# Replacements in an antibody Fv against a Nocardia Cro/C1-type HTH protein

The starting design is an antibody Fv modelled against a short loop and its flanking helices in a Cro/C1-type HTH DNA-binding domain-containing protein from Nocardia. No design was made or tested; all structures and outcomes are computed.

Target: MVLRMDHLDEMVAKRVQHVLAKRGVALNDLVKHTGMPAAVLRRRLAAQGSFTLCELARIAAFAGCRTAELIPQTGRR

Starting design: VH: QVQLVQSGAEVKKPGSSVKVSCKASGGTFSDNAYSWVRQAPGQGLEWMGSIYLLFDITNYAQKFQGRVTITADESTSTAYMELSSLRSEDTAVYYCARFKIGYFDHWGQGTLVTVSS VL: DIQMTQSPSSVSASVGDRVTITCRASQGVGNFLNWYQQKPGKAPKLLIYATSKLQSGVPSRFSGSGSGTDFTLTISSLQPEDFATYYCQQGLTRPTFGQGTKVEIK

Here is the predicted structure of the unmutated complex.
């Protein structure tokens, strides 16, 4: 099964959402700690554009998890 | 500033359900998470669950999974906790609290729920 | 779930004394360690979050330290209004609390 880019963006966004929920991270806290404007974060979280690895690393550090936890594993046979 | 005001004390029979409300004011309700923490008489604090409003995600303590339901009404800025199949050991003060980056920065006044036959 | 163990269970101290309360987690919690004060009949009040950060409005006589699994709350000069029960709480995973430490003023 081959994943499309928009499907990967959805999987990452869902993982970020759940990590944020686990810690109770408000959007404004995320703006402050990532340096991303709220509008950009909302688009990323709606899977309208891909998070960069640097952005995911900053989110993971803030949320107390590993960056790899935010990146989906691709399927193999 | 941020205030959390809870519904009044309740007396319940075993086997029934209770629904406690928590009205938030002084902040942006939908951008936050809200939790329920209970304290039995003379005992410590026990987290029951949280609702993360931005994405409508709920998290429950394993002990309460299946008996607790946490909801919110954004139009009234009110969170709710419903606990079913009540037993006498559920007698406690139930607190709502704003959950922020792993800590509880504001607390409601508490709601005493007494379960007795 | 991560178990939180506080010691001592209670302490009696005089106004002006230095009081130290410890909290041990069953596994590492990073800096996600918080402290609360609860007076009789009242809701808990956040004192310290992220191990050492003072919540707004909390007197500077309160301080927190530690890392990994071992954490400490210190009251440098106990005041009459500090009579209360103190709880630690980890926020790395599903929140769990220590059993509490009661501070009684002689």
């Amino acid at each position: 099964m081959v994943l499309r880019m928009d499907h990967l963006d959805e999987m990452v966004a869902k993982r970020v959402q759940h990590v944020l929920a686990k810690r109770g991270v408000a959007l404004n806290d995320l703006v402050k700690h990532t340096g991303m404007p709220a509008a950009v974060l909302r688009r990323r979280l709606a899977a309208q554009g891909s998070f960069t690895l640097c952005e995911l690393a900053r989110i993971a550090a803030f949320a107390g998890c590993r960056t790899a936890e935010l990146i989906p594993q691709t399927g193999r046979r | 500033q941020v205030q959390l005001v809870q519904s009044g004390a309740e007396v319940k029979k075993p086997g029934s359900s209770v629904k406690v409300s928590c009205k938030a004011s002084g902040g942006t309700f939908s951008d936050n998470a809200y939790s329920w923490v209970r304290q039995a008489p003379g005992q410590g604090l026990e987290w029951m669950g949280s609702i993360y409003l931005l994405f409508d995600i709920t998290n429950y303590a394993q002990k309460f999974q299946g008996r607790v339901t946490i909801t919110a009404d954004e139009s009234t800025s009110t969170a709710y906790m419903e606990l079913s199949s009540l037993r006498s050991e559920d007698t406690a003060v139930y607190y709502c609290a704003r959950f922020k980056i792993g800590y509880f920065d504001h607390w409601g006044q508490g709601t005493l729920v007494t379960v007795s036959s | 779930d991560i178990q939180m163990t506080q010691s001592p269970s209670s302490v009696s101290a005089s106004v002006g004394d230095r009081v130290t309360i410890t909290c041990r987690a069953s596994q590492g919690v990073g800096n996600f360690l918080n402290w609360y004060q609860q007076k009789p009949g009242k809701a808990p009040k956040l004192l310290i979050y992220a191990t050492s950060k003072l919540q707004s409005g909390v007197p500077s006589r309160f301080s927190g330290s530690g890392s990994g699994t071992d954490f400490t709350l210190t009251i440098s000069s106990l005041q009459p209004e500090d009579f209360a029960t103190y709880y630690c709480q980890q926020g790395l995973t599903r929140p769990t609390f220590g059993q509490g430490t009661k501070v009684e003023i002689k």

Numbering is sequential along each chain and follows no antibody scheme. In CDR-H3, heavy I101 and G102 form backbone hydrogen bonds with the target's R23–G24 segment, heavy F99 rests against it, and heavy K100 forms a salt bridge with target D29. In CDR-H2, heavy Y52, F55 and I57 cover the helix bearing target Q17, L20 and A21. Light F32 and L92 lie against target G64.

## Step 1: heavy F99→I / heavy K100→V / light T93→I

These replacements in CDR-H3 and CDR-L3 come out far behind the starting design in the prediction. They remove the ring against target R23 and G24, the charge paired with target D29, and a threonine grazing target K22. The variant cannot be placed reliably, and the loss cannot be assigned to any one change.

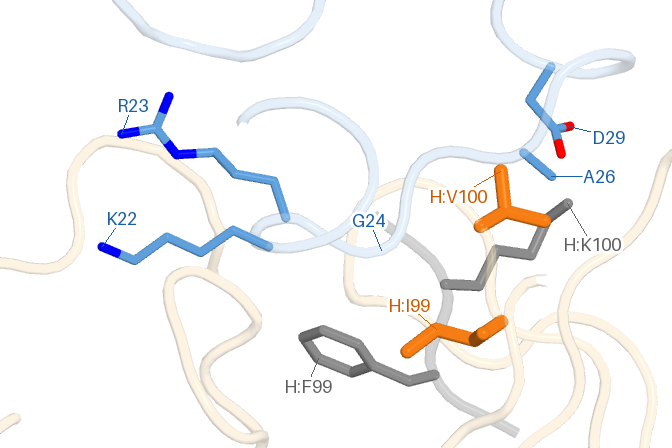
Heavy K100→V and F99→I near target R23, G24 and D29, with old side chains gray, new ones orange and target residues blue. In every panel, a dashed line is a polar contact in that particular model; the text counts only contacts that most of the models share.

## Step 2: heavy G102→S

Serine at heavy 102 is strongly disfavored by the calculation. The glycine bonds backbone to backbone with target R23. Serine could in principle do the same, so this contact does not explain the result, and no dependable pose is available to clarify it.

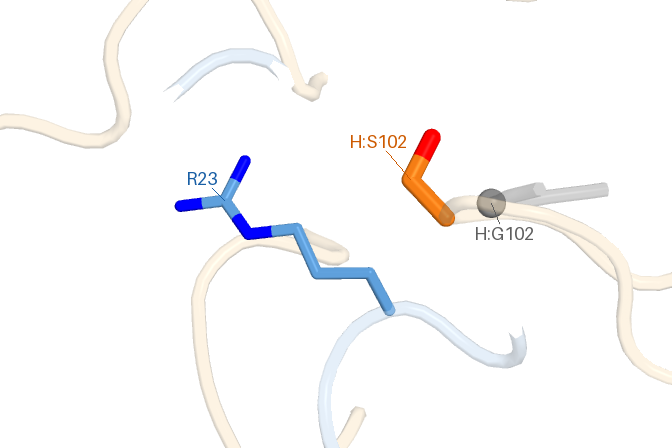
Heavy G102→S beside target R23.

## Step 3: heavy A33→E / Y52→W / N59→P

This combination is expected to hurt badly. Heavy Y52 lies across target L20, A21, G24 and V25 and bonds to the V25 backbone, while heavy A33 skims target G24 and heavy N59 skims target A21 and K22. The new placement is uncertain. Added bulk, a partly buried charge or proline's backbone restriction could each contribute.

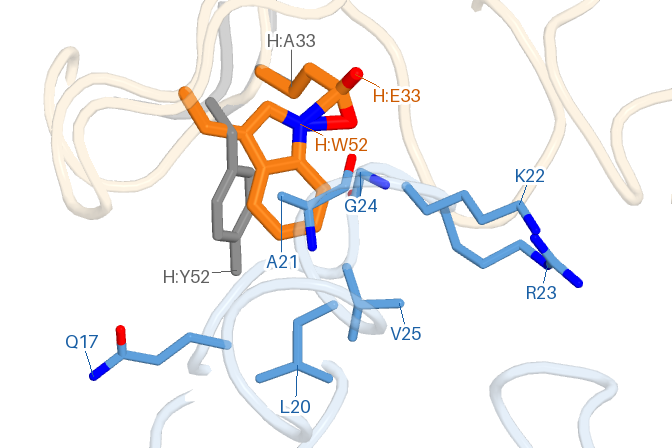
Heavy Y52→W and A33→E, overlaid on the earlier pose, near target L20, A21, G24 and V25.

## Step 4: heavy L54→F

Phenylalanine at heavy 54 falls far behind in the prediction. The CDR-H2 leucine makes only marginal contact with target L27 and R42, and the variant finds no settled pose. With so little contact to lose, the likelier problem is accommodating a large, rigid ring.

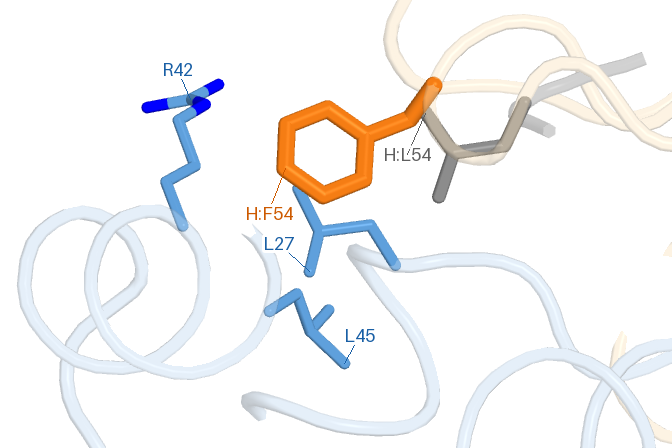
Heavy L54→F near target L27, R42 and L45.

## Step 5: heavy Y52→G

The calculation disfavors glycine at heavy 52. It deletes both the ring covering target L20 and A21 and the hydroxyl available to the target V25 backbone. No reliable pose remains, suggesting that tyrosine helps seat CDR-H2 where the target helix turns into the loop.

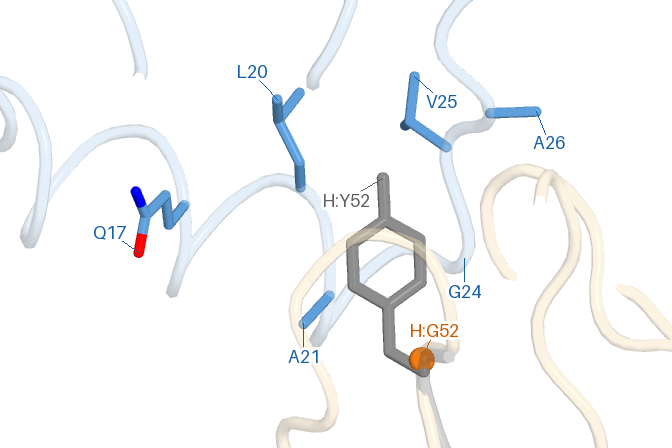
Heavy Y52→G near target L20, A21, G24 and V25.

## Step 6: heavy D31→I

Isoleucine at heavy 31, in CDR-H1, is expected to hurt greatly. The aspartate only brushes target A26 and L27, which hardly accounts for so large an effect. The variant's placement is unresolved, but this position may need a small polar group able to accept hydrogen bonds.

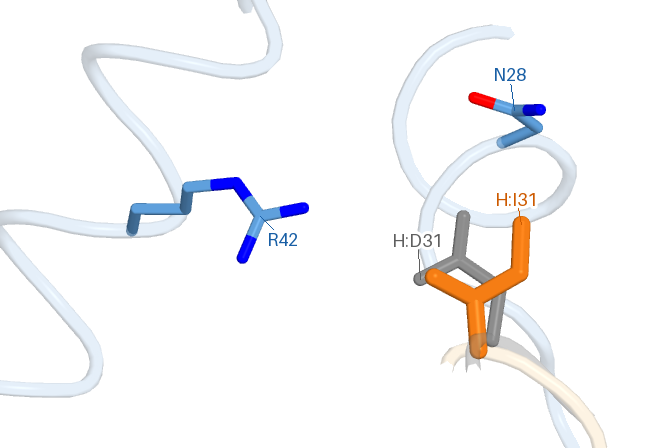
Heavy D31→I, overlaid on the earlier pose, near target N28 and R42.

## Step 7: heavy L54→F / F55→Q / K100→N

Together these replacements come out behind in the prediction. Heavy 55 gives up its ring against target Q17 and L45, heavy 100 loses the charge facing target D29, and no trustworthy pose emerges. The setback is smaller than with heavy L54→F alone, for reasons the contacts do not reveal.

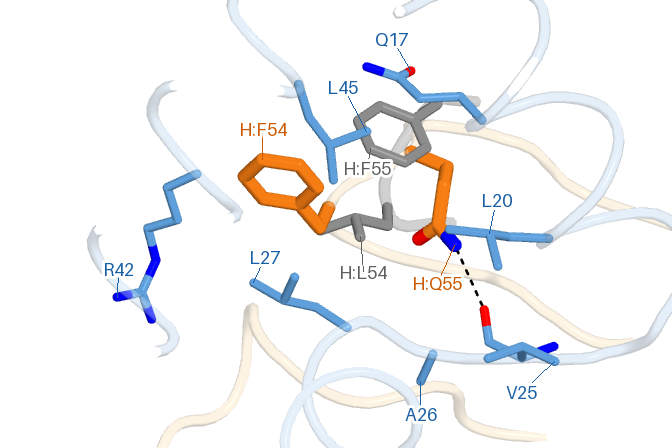
Heavy F55→Q and L54→F near target Q17, L20, L27, R42 and L45.

## Step 8: heavy D31→P

Proline at heavy 31 is heavily disfavored by the calculation, and the complex is poorly defined. Like isoleucine, it removes the carboxylate near target A26 and L27. Similar losses with such different side chains suggest that the aspartate itself matters.

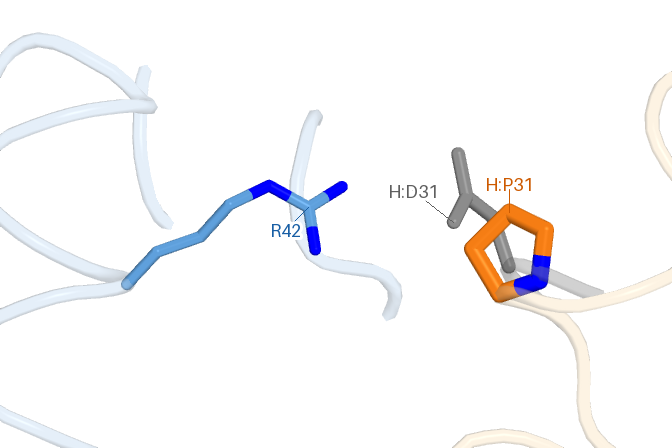
Heavy D31→P, overlaid on the earlier pose, with target R42.

## Step 9: light G91→S

Serine at light 91 comes out ahead in the prediction, and this variant replaces the starting design as the incumbent. Both glycine and serine make only glancing contact with target R23. The contacts leave the gain unexplained, although serine may make CDR-L3 less flexible.

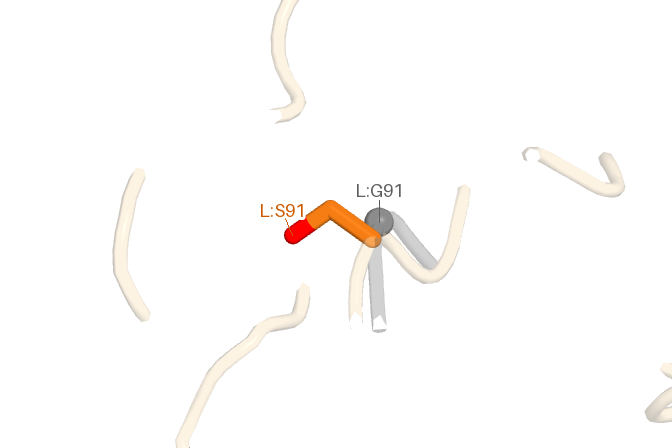
Light G91→S, with no target residue close enough to be drawn.

## Step 10: heavy G102→S

Repeated on the new incumbent, heavy G102→S again lands far behind in the prediction. The glycine still bonds to the target R23 backbone, whereas the serine variant has no reliable placement. Light S91 is evidently not enough to accommodate it.

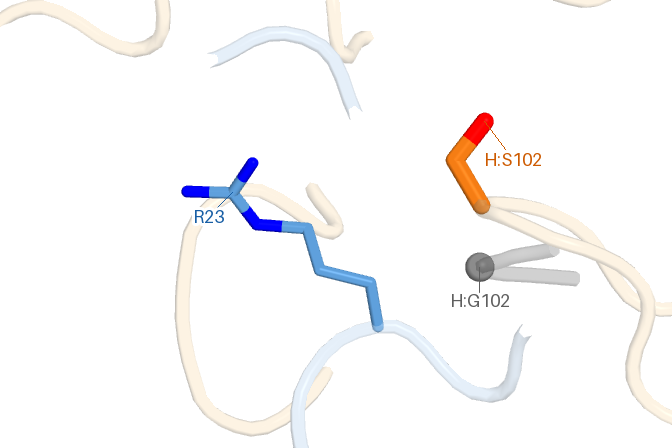
Heavy G102→S next to target R23.

## Step 11: heavy D31→K / heavy F99→I / heavy K100→V / light P95→S

The calculation strongly disfavors this set. It reverses the charge near target A26, removes the ring along target K22, R23 and G24, and eliminates the salt bridge to target D29. Light P95 has no consistent target contact. The new pose is uncertain, and although the result echoes steps 1, 6 and 8, no single cause is isolated.

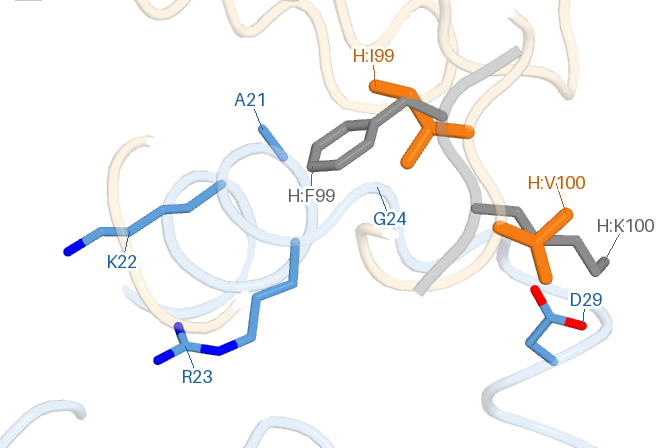
Heavy F99→I and K100→V, overlaid on the earlier pose, near target K22, R23, G24 and D29.

## Step 12: heavy F55→T

Threonine at heavy 55 is expected to hurt severely. Phenylalanine leans on target Q17 and L45, and the variant cannot be positioned with confidence. A short, partly polar side chain probably lacks the reach and hydrophobic surface to cover this patch.

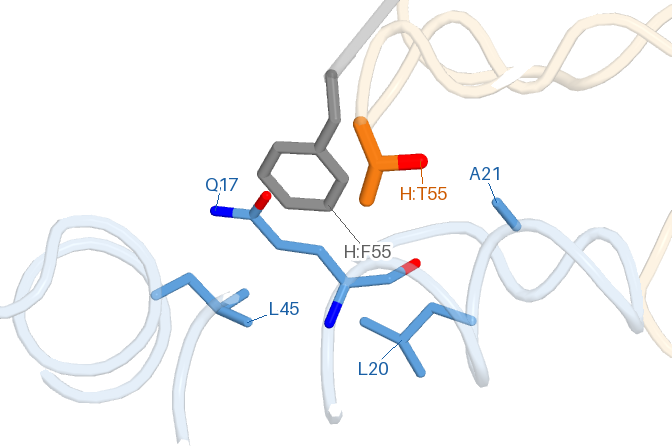
Heavy F55→T, overlaid on the earlier pose, near target Q17, L20 and L45.

## Step 13: heavy Y52→L / heavy F55→R / heavy G102→P / light F32→L

This variant trails far behind the incumbent in the prediction. It strips the rings from heavy 52 and 55, which cover the helix around target L20, and from light 32, which meets target G64. Proline also removes the backbone NH of heavy 102, beside target R23. Any of these could matter, and there is no dependable pose to distinguish them.

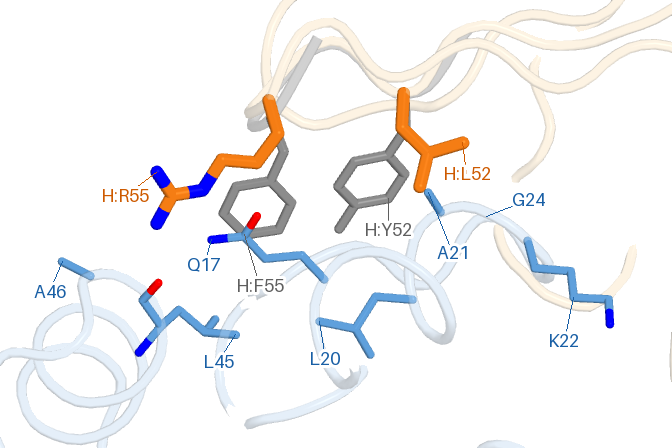
Heavy F55→R and Y52→L, overlaid on the earlier pose, near target Q17, L20, A21 and L45.

## Step 14: light L92→H

Histidine at light 92 is favored by the calculation and joins light S91 in the incumbent. The hydrogen bond from this residue's backbone to target R23 persists, and no new contact explains the gain. A more polar side chain may suit the surroundings of that arginine.

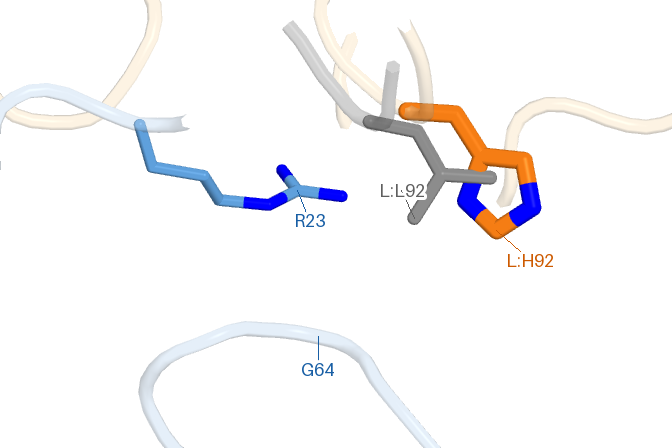
Light L92→H near target R23 and G64.

## Step 15: heavy I57→E

With glutamate at heavy 57, the design drops far behind in the prediction. Isoleucine sits against target Q17, H18 and A21, while the variant has no well-defined pose. Glutamate probably sacrifices that nonpolar packing and is costly to bury against the helix.

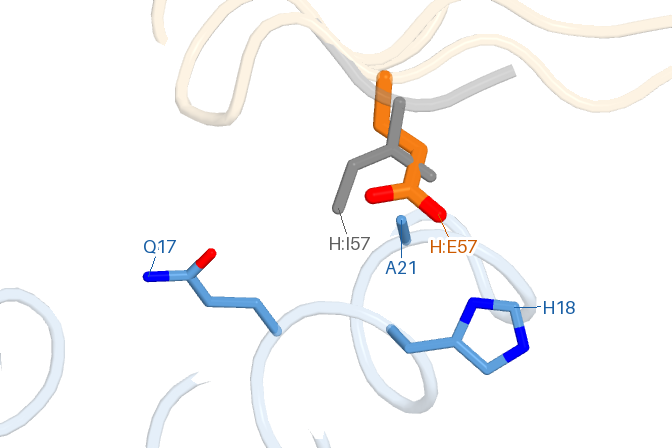
Heavy I57→E near target Q17, H18 and A21.

## Step 16: heavy A33→V / heavy G102→S / light T93→D

This combination is expected to help, and all three replacements are carried forward. Where alanine only grazed target G24, heavy V33 fits against both A21 and G24. Heavy S102 retains the backbone bond to target R23, and the faint contact of light 93 shifts from target R23 to K22. Elsewhere, heavy D31 settles against target A26 and L27 and bonds to the L27 backbone, while heavy Y52 loses its packing against target G24 and V25.

Serine at heavy 102, twice strongly disfavored alone, is thus tolerated in this company. Valine may reseat the heavy loops enough to admit it, but no variant separates the contributions.

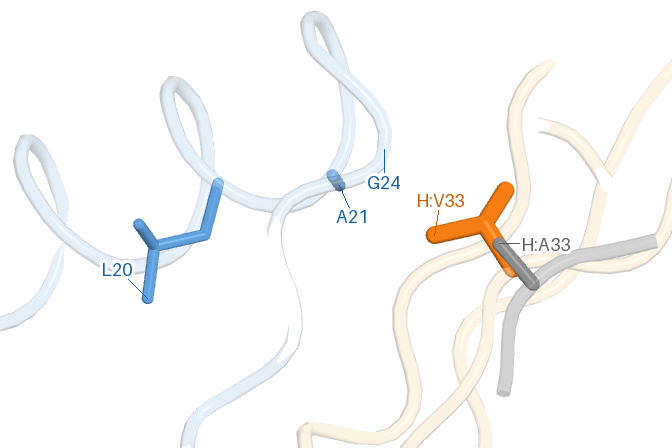
Heavy A33→V near target L20, A21 and G24.

## Step 17: heavy N32→Q / F55→L / K100→H / Y103→R

These four replacements come out ahead in the prediction and enter the incumbent. Heavy L55 keeps contact with target Q17 and L20 and exchanges L45 for L27, consistent with a need for a sizeable hydrophobic group rather than a ring. Heavy H100 rests against target D29 and hydrogen-bonds to it in place of the salt bridge.

Heavy Q32 gains a slight contact with target A26, heavy 103 has no persistent contact before or after, and heavy V33 loses its packing against target A21. The gain belongs to the set as a whole.

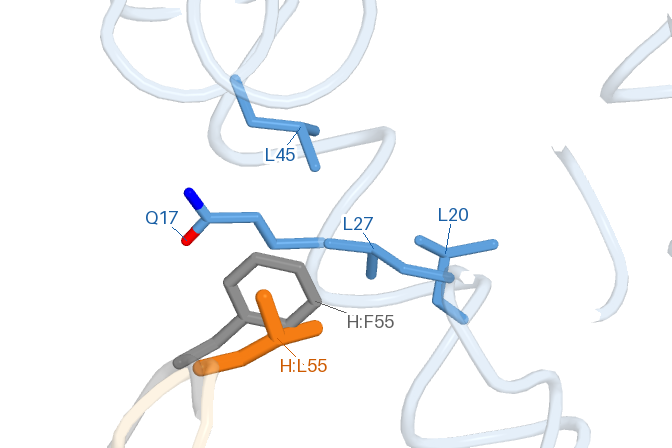
Heavy F55→L near target Q17, L20, L27 and L45.

## Step 18: heavy L54→A

Alanine at heavy 54 comes out about level in the prediction, so the incumbent keeps leucine. The contact with target L27 disappears, while heavy Y52 and I101 gain packing against target V25. These changes may offset one another, or the leucine may simply contribute little.

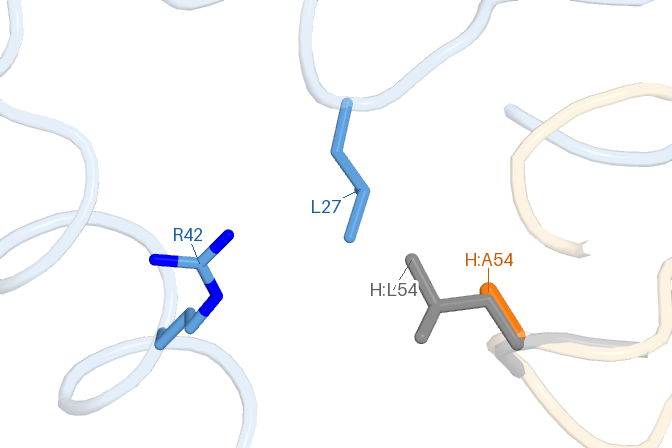
Heavy L54→A near target L27 and R42.

## The final design and the target's preferences

The best design is the incumbent from step 17, which comes out far ahead of the start in the prediction and has a confidently modelled interface. It carries heavy N32→Q / A33→V / F55→L / K100→H / G102→S / Y103→R and light G91→S / L92→H / T93→D.

Final design: VH: QVQLVQSGAEVKKPGSSVKVSCKASGGTFSDQVYSWVRQAPGQGLEWMGSIYLLLDITNYAQKFQGRVTITADESTSTAYMELSSLRSEDTAVYYCARFHISRFDHWGQGTLVTVSS VL: DIQMTQSPSSVSASVGDRVTITCRASQGVGNFLNWYQQKPGKAPKLLIYATSKLQSGVPSRFSGSGSGTDFTLTISSLQPEDFATYYCQQSHDRPTFGQGTKVEIK

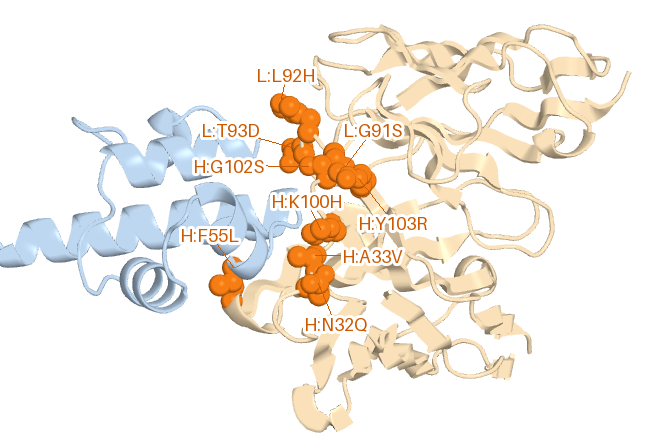
The whole final complex, with the target pale blue, the binder pale orange and side chains that differ from the start as orange spheres.

The predictions favor a binder that holds target R23 and G24 through its own backbone. Heavy I101 and S102 and light S91 and H92 supply those hydrogen bonds, with the rings of heavy F99 and light F32 alongside. Against the helix bearing target Q17, L20 and A21, they favor tyrosine at heavy 52, leucine or phenylalanine at heavy 55, and isoleucine at heavy 57. Valine fits at heavy 33, against target G24.

Across the loop, the favored partners are polar: aspartate at heavy 31 for the backbone of target L27 and N28, and a hydrogen-bond donor such as histidine or lysine at heavy 100 for target D29.

The calculations argue against removing the heavy 31 carboxylate or the heavy 52 ring, and against a short polar residue at heavy 55 or a negative charge at heavy 57. Heavy 54 tolerates alanine, but phenylalanine is disfavored there. Serine at heavy 102 is best avoided as a lone replacement, since it comes out ahead only when accompanied by heavy V33 and light D93.